Designing a nanobody against a Capsella rubella TF-B3 domain protein

The target is a TF-B3 domain-containing protein from the plant Capsella rubella, and the sequence used may be a single domain of it. Its binding site is largely hydrophobic and combines strands, a central loop and stretches near both ends of the chain.

Target sequence: MDAGFDIDGDMIISKTLTRTDVDKHGRMHLPKSQVLSVLTKMKDVTEESLLNGIELEVLDTINNHSYSVILKSRNISKEFVLGTGWSTLKYSLELKEGDNLKLYWDYLNYKFIILNFEYSLIPF

Starting nanobody: QLQLVESGGGLVQAGGSLRLSCTASGSTAIMGWFRQGPGKEREFVAVIYVQVGLRYYVDSVKGRFTISRDNAKNTLYLQMNSLKSEDTAVYYCAAIDSGNSGLRYWGKGTRVTVSS

Here is the predicted structure of the unmutated complex.
């Protein structure tokens, strides 16, 4: 019997999407403190790799589809965004302003898992 | 149409244990347990993300309840230990089927009564 493993709440990035997150410019701003927590469980992350961008997988388990996105730091103030690949993900999931998106960092498999963004069984 | 059939409910003394089961008729992406106590709204208990095995619990059951799944039998379990009177409820299995976002299915529920 497969027991699975418990979600580590410190590895969840939760964002209520703003207008600028879902506009045509193709980037989504992430909450800094939540990203910093996730980064403690990423291997080989440096300030330089974040400025250049880190390619990460995002898995939609409902539709069994993976997306490639770039996580990057946008300046000295360490603003974090999902850049390249965000537009494909948001349009595929039909994400809108006001939707809550929850991404779990699965540090054992080195990918983000979409927990659910709308009609969830989970009360996040 | 996905069907969910629960079993395993019953009467048990406080401090006791029960295991609930829920068999799904088809493929599922997410499965979970909800419960509705007397005079209360239905509340979340536990969930498992089937493909990746991630689990999440409401705070009041952490350390006492364990959600698990037998993939070969397409059956979800809830092991409930150290039961309290507050756990008295009708327990509902819920699922989201694979490849179909937003569609949720519910079982008919199984009653758990915890006597003091």
């Amino acid at each position: 019997m497969d027991a699975g493993f418990d979600i580590d709440g410190d590895m969840i990035i939760s964002k209520t999407l703003t207008r600028t997150d879902v506009d045509k410019h193709g980037r989504m701003h992430l909450p800094k403190s939540q990203v910093l927590s996730v980064l403690t469980k990423m291997k080989d992350v440096t300030e330089e790799s974040l400025l250049n961008g880190i390619e990460l997988e995002v898995l939609d388990t409902i539709n069994n589809h993976s997306y490639s996105v770039i996580l990057k730091s946008r300046n000295i103030s360490k603003e974090f965004v999902l850049g390249t690949g965000w537009s494909t993900l948001k349009y595929s999931l039909e994400l809108k302003e006001g939707d809550n998106l929850k991404l779990y960092w699965d540090y054992l498999n080195y990918k983000f898992i979409i927990l659910n963004f709308e009609y969830s069984l989970i009360p996040f | 149409q996905l069907q969910l059939v629960e079993s395993g409910g019953g009467l048990v003394q406080a401090g006791g244990s029960l295991r609930l089961s829920c068999t799904a008729s088809g493929s599922t992406a997410i499965m979970g347990w909800f419960r509705q106590g007397p005079g209360k709204e239905r509340e979340f208990v536990a969930v498992i993300y089937v493909q990746v095995g991630l689990r999440y619990y409401v705070d009041s059951v952490k350390g006492r309840f364990t959600i698990s799944r037998d993939n070969a039998k397409n059956t979800l379990y809830l092991q409930m230990n150290s039961l309290k009177s507050e756990d008295t409820a009708v327990y509902y299995c819920a699922a989201i089927d694979s490849g179909n976002s937003g569609l949720r299915y519910w079982g008919k529920g199984t009653r758990v009564t915890v006597s003091s």

Every structure and binding outcome here is a computer prediction, and none has been measured. Residues are numbered sequentially along each chain, not by an antibody scheme. The starting nanobody is the first running best, and each trial modifies whichever design holds that place.

1. If Q51E and G102D are made, the binder is predicted to bind about equally well, so neither is kept. Binder Gln51 hydrogen-bonds to target Asn64, whereas glutamate loses that bond and only grazes target Thr61. Binder position 102 makes no lasting contact as glycine or aspartate. The hydrogen bond therefore looks dispensable.

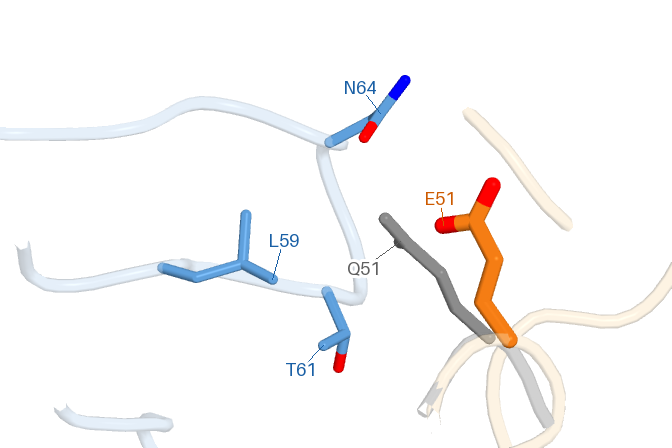
Q51E beside target Leu59, Thr61 and Asn64, with the old side chain gray, the new one orange and target residues blue. Here and below, any dashes link polar atoms that lie close in one sampled model; the description keeps to bonds found in a majority of the models.

2. The predicted effect of G99D on binding is neutral, and the running best stands. Binder Gly99 forms a backbone hydrogen bond with target Ile62, while aspartate makes no steady contact. Binder Leu54 and Arg55 also stop resting against target Phe5, apparently at little cost.

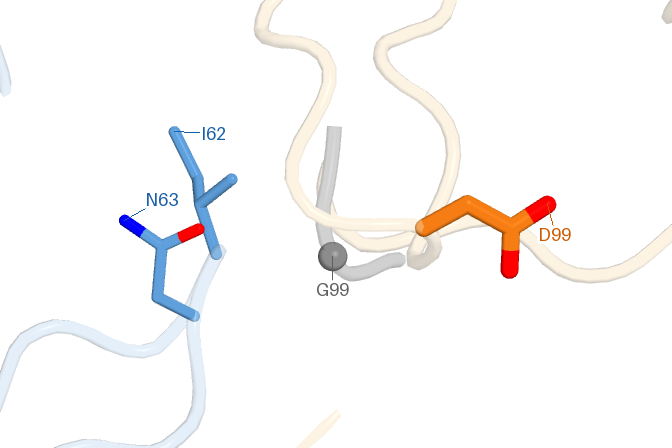
G99D beside target Ile62 and Asn63.

3. Modelled binding after L54Q is far worse than that of the running best, so leucine stays. Binder Leu54 sits among target Phe5, Ile7 and Tyr104. The glutamine variant cannot be placed reliably on the target, so its contacts are unknown. A polar amide is plausibly a poor match for this hydrophobic cluster.

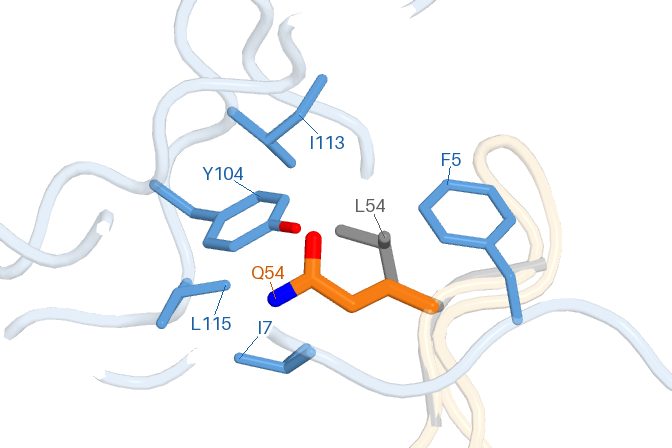
L54Q overlaid on the earlier design's pose, with target Phe5, Ile7, Tyr104, Ile113 and Leu115.

4. For binding, G32V with Y49Q is predicted to be very harmful, and both are discarded. Binder Gly32 only brushes target Leu121, but binder Tyr49 lies against target Leu115 and Ile122 and hydrogen-bonds to the Leu115 backbone. No dependable bound arrangement emerges for the variant. Losing the aromatic ring is a likely cause, though the added valine could contribute.

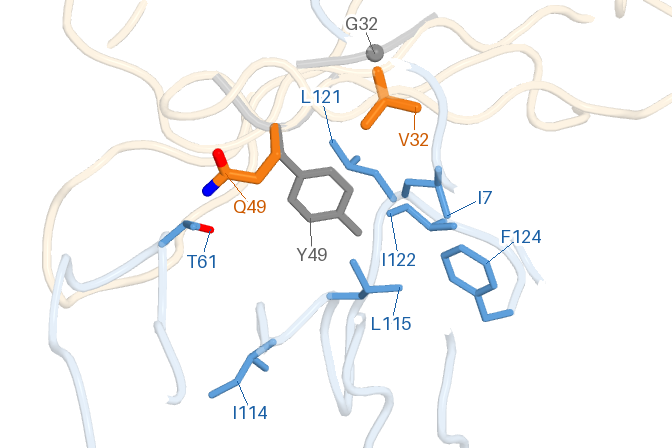
Y49Q and G32V overlaid on the earlier design's pose, near target Leu115, Leu121 and Ile122.

5. The D97Q variant's predicted affinity rises far above the running best, and it takes over. Both aspartate and glutamine merely skim target Ile62. Elsewhere, binder Tyr49 gains contact with target Ile7 and binder Ser101 with target Ile62, while binder Leu54 and Arg55 lose their packing against target Phe5. Removing a negative charge may help this binder loop settle, but the contacts do not explain so large a gain.

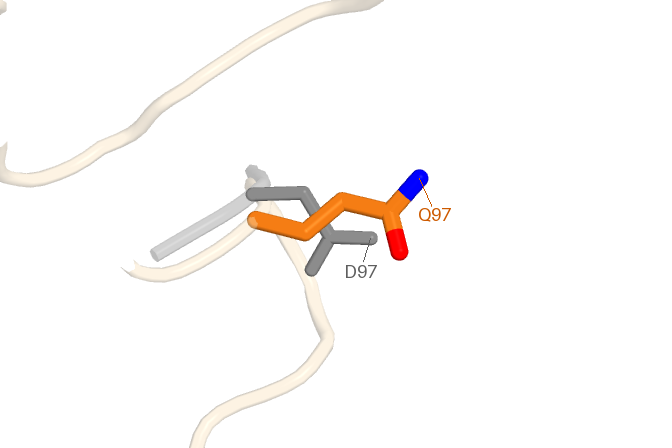
D97Q, with no target residue close enough to be drawn.

6. If Y56H and S101E are made, the binder is expected to bind about as well, and neither is carried forward. Like tyrosine, binder His56 rests on target Ile7 and Phe124, and it adds a hydrogen bond to the backbone of target Pro123. Binder Glu101 gives up serine's contact with target Ile62. These changes may offset each other or simply matter little.

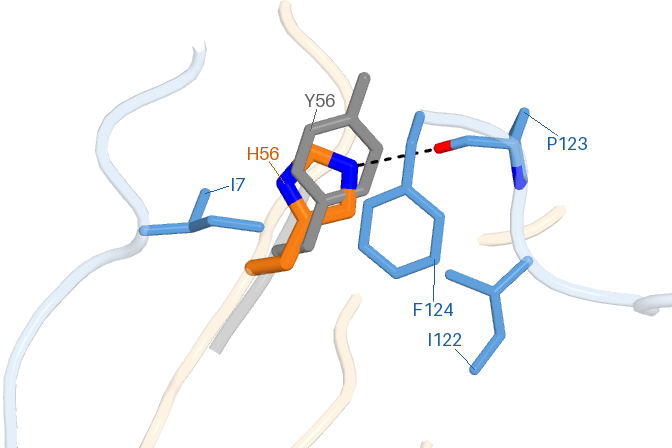
Y56H beside target Ile7, Ile122, Pro123 and Phe124.

7. The computed effect of G53H with S101R is an improvement in binding, and both join the running best. Binder His53 keeps glycine's backbone hydrogen bond with target Phe5. Binder Arg101 lies against target Phe117, where serine touched target Ile62, and binder Phe44 picks up target Ile122. Arginine's long chain and flat charged tip suit an aromatic neighbor, although neither replacement is tested alone.

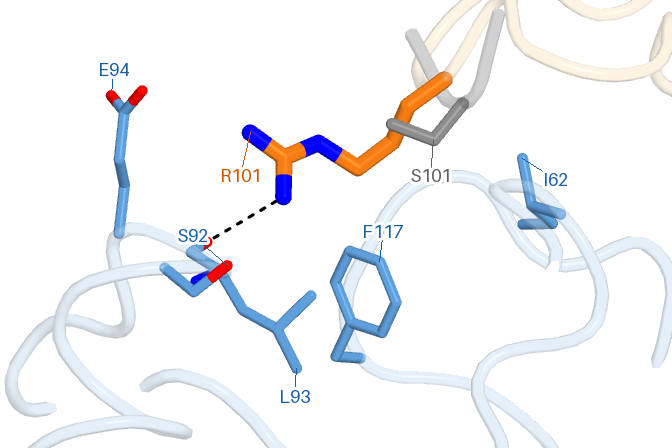
S101R near target Ile62, Leu93, Glu94 and Phe117.

8. Predicted binding after V47A and Y49F is worse than that of the running best, so both are dropped. Binder Val47 touches target Leu121 and Ile122, but the smaller alanine reaches only Ile122. Binder Phe49 retains target Ile7 and Leu115 and adds Ile122, yet lacks tyrosine's hydroxyl and its bond to the Leu115 backbone. Either loss could account for the decline.

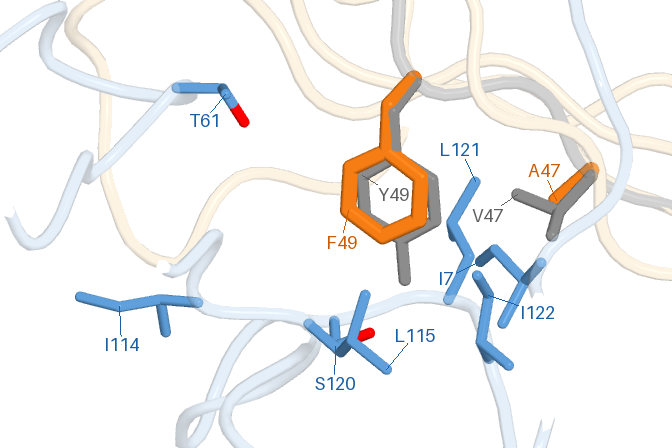
Y49F and V47A near target Ile7, Leu115, Leu121 and Ile122.

9. For binding, R55A with R104Y is predicted to be inconsequential, and the running best is unchanged. Binder Ala55 loses arginine's salt bridge to target Asp6 but preserves the backbone hydrogen bonds with target Phe5 and Ile7. Binder Tyr104 hydrogen-bonds to target Ser120, as arginine does, but lets go of target Leu121. Backbone pairing may matter more than the salt bridge, unless the tyrosine is compensating.

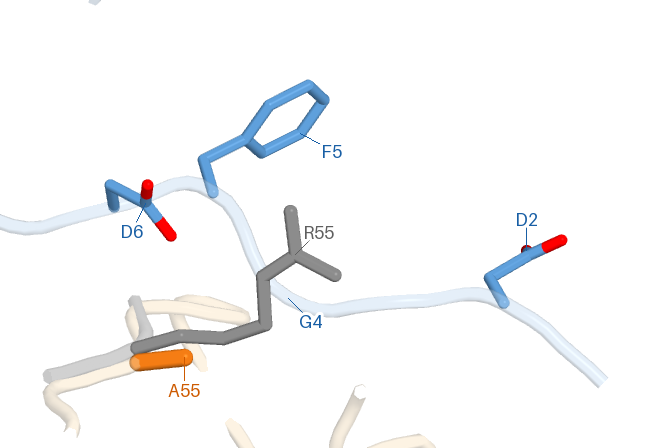
R55A beside target Asp2, Gly4, Phe5 and Asp6.

10. With Y49R and R104N, modelled affinity sinks far below the running best, and the pair is set aside. Binder Arg49 keeps both the packing and the hydrogen bond with target Leu115 but loses target Ile7. Binder Asn104 retains neither of arginine's contacts, with target Ser120 and Leu121. A charge among hydrophobic residues at binder position 49 is probably costly, though both replacements may contribute.

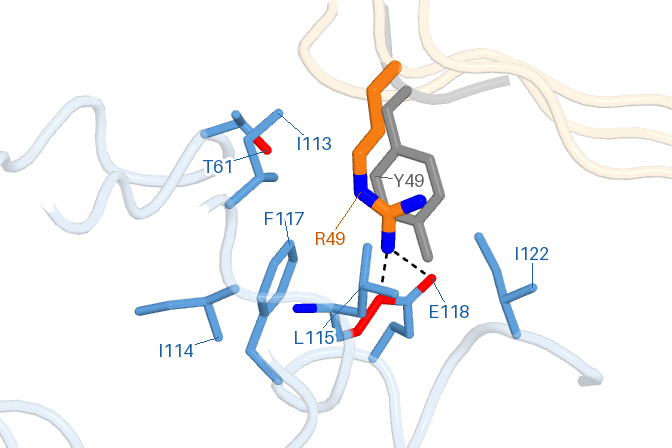
Y49R near target Thr61, Ile113, Leu115 and Ile122.

11. If Q51L is made, the binder is predicted to bind about equally well, so glutamine remains. Binder Leu51 trades the hydrogen bond to target Asn64 for packing against target Thr61 and Asn64. Together with trial 1, this suggests a tolerant position that accepts polar, acidic and hydrophobic side chains.

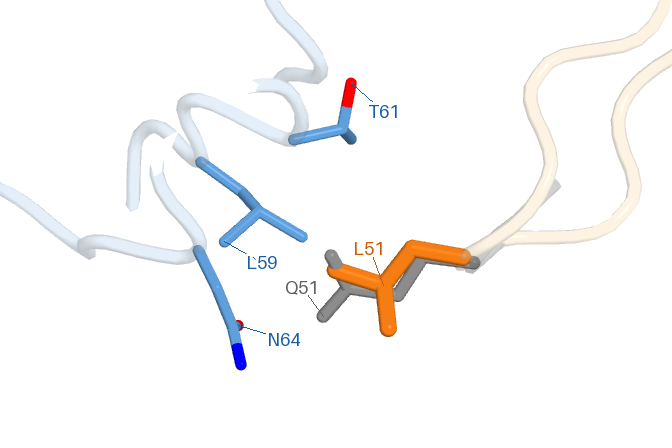
Q51L beside target Leu59, Thr61 and Asn64.

12. The effect of Y49R with A94V is a large reduction in predicted binding, and neither is kept. Binder Arg49 again holds target Leu115 and loses target Ile7. Binder Ala94 touches target Leu121, but the bulkier valine has no stable contact, and binder Val47 also loses that leucine. Arg49 is common to two large drops, making it the main suspect, although both also disturb packing around target Leu121.

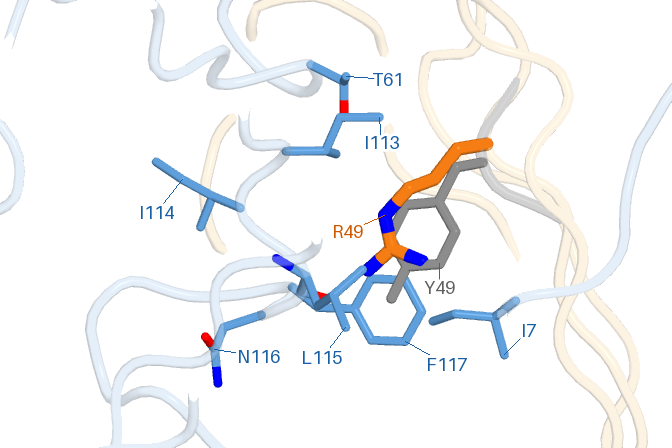
Y49R near target Ile7, Thr61, Ile113 and Leu115.

13. Computed binding after I30R and R55Y is far worse than that of the running best, which stands. Binder Arg30 keeps isoleucine's contact with target Ile62, exchanges target Leu121 for Leu115, and hydrogen-bonds to the backbones of target Ile114 and Leu115. Binder Tyr55 preserves the backbone pairing but loses the salt bridge to target Asp6. Since trial 9 tolerates that loss, burying a charge at binder position 30 seems the likelier problem, despite its new hydrogen bonds.

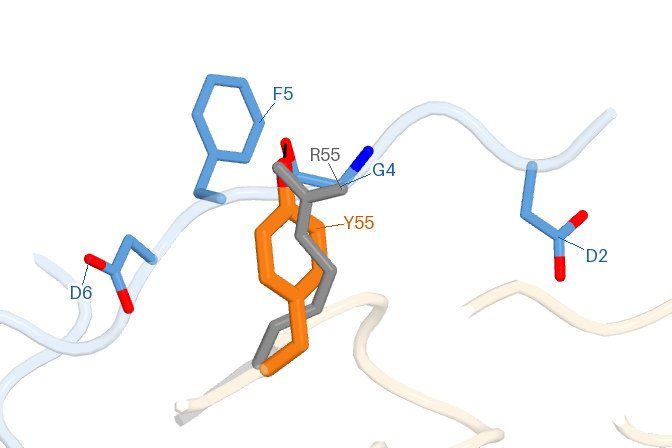
R55Y beside target Asp2, Gly4, Phe5 and Asp6.

14. For binding, G32Y with R101Q is predicted to make little difference, and neither is adopted. Binder Tyr32 reaches target Ile122, where glycine only brushed target Leu121. Binder Gln101 keeps arginine's contact with target Phe117, adds target Ile62 and hydrogen-bonds to target Asn63. Binder Ile30 and Val47 lose target Leu121, however, perhaps cancelling these gains.

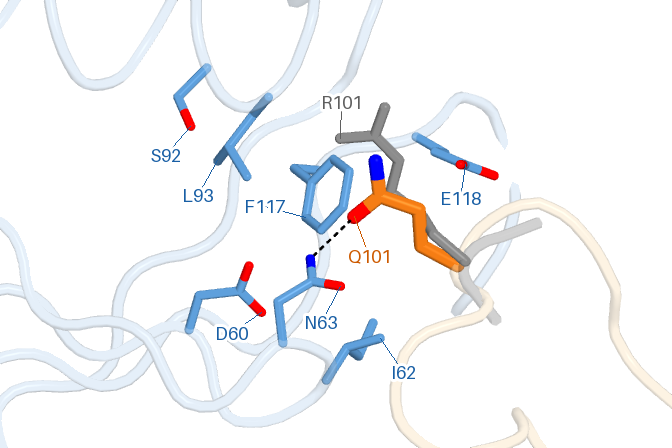
R101Q near target Ile62, Asn63, Phe117 and Glu118.

15. With L103T and R104W, expected affinity rises above the running best, and both are carried forward. Binder position 103 makes no steady contact as leucine or threonine. Binder Trp104 gives up arginine's hydrogen bond to target Ser120 but covers target Ile122 as well as Leu121. Binder Trp106 also meets that leucine, as binder Ile30 and Val47 leave it. A broad ring plausibly suits this hydrophobic stretch, though the threonine may help indirectly.

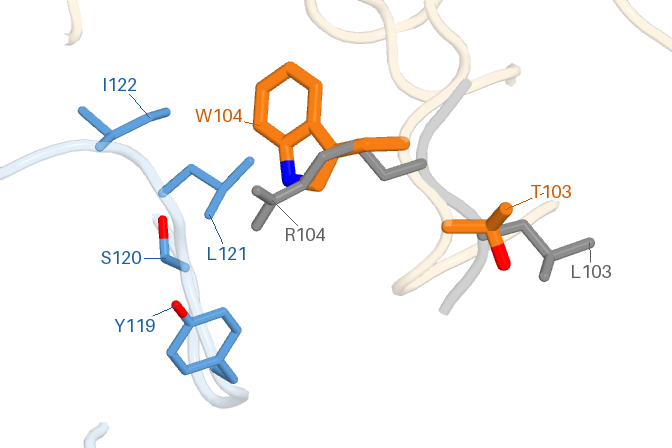
R104W and L103T with target Tyr119, Ser120, Leu121 and Ile122.

16. If L54V is made, the binder is predicted to bind far worse, so leucine is retained. Binder Leu54 contacts target Ile7, Tyr104 and Ile113, while the shorter valine misses Ile113. Binder Tyr49 also loses target Ile7. Read alongside trial 3, this suggests that the position needs leucine's reach and shape as well as its hydrophobicity.

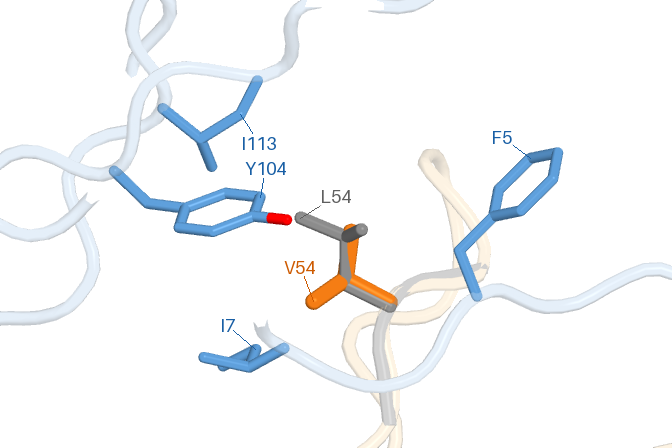
L54V beside target Phe5, Ile7, Tyr104 and Ile113.

The best design overall comes from trial 15 and carries G53H, D97Q, S101R, L103T and R104W. It is predicted to bind far better than the starting nanobody, and its interface is modelled with confidence.

Final sequence: QLQLVESGGGLVQAGGSLRLSCTASGSTAIMGWFRQGPGKEREFVAVIYVQVHLRYYVDSVKGRFTISRDNAKNTLYLQMNSLKSEDTAVYYCAAIQSGNRGTWYWGKGTRVTVSS

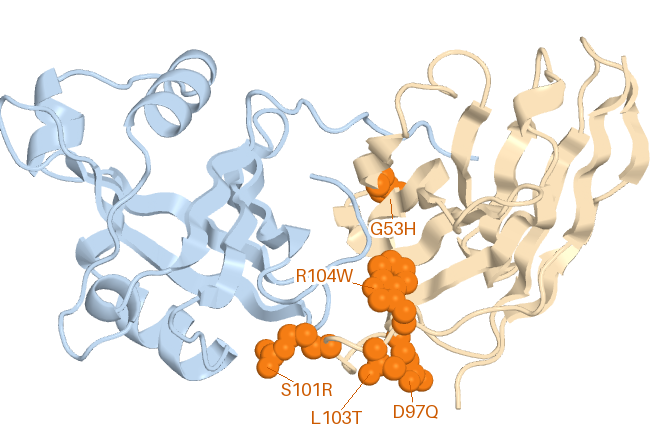
The final complex, with the target pale blue, the binder pale orange and side chains that differ from the start as orange spheres.

The predictions favor a binder that covers this target's hydrophobic residues with closely fitting side chains. Binder Leu54 spans target Ile7, Tyr104 and Ile113, while binder Tyr49 combines ring packing with a hydrogen bond to the backbone of target Leu115. Binder positions 53 and 55 pair with the target's N-terminal backbone and appear to tolerate different side chains, as does binder position 51.

Glutamine is strongly favored over aspartate at binder position 97, for reasons the contacts leave open. Binder Trp104 over target Leu121 and Ile122 is favored together with Thr103, and binder Arg101 against target Phe117 together with binder His53. On the binder, the predictions argue against a polar or shorter residue at 54 and, on the evidence of paired replacements, against giving up Tyr49 or placing arginine at 30. Extra hydrogen bonds seem a poor substitute for hydrophobic fit at this site.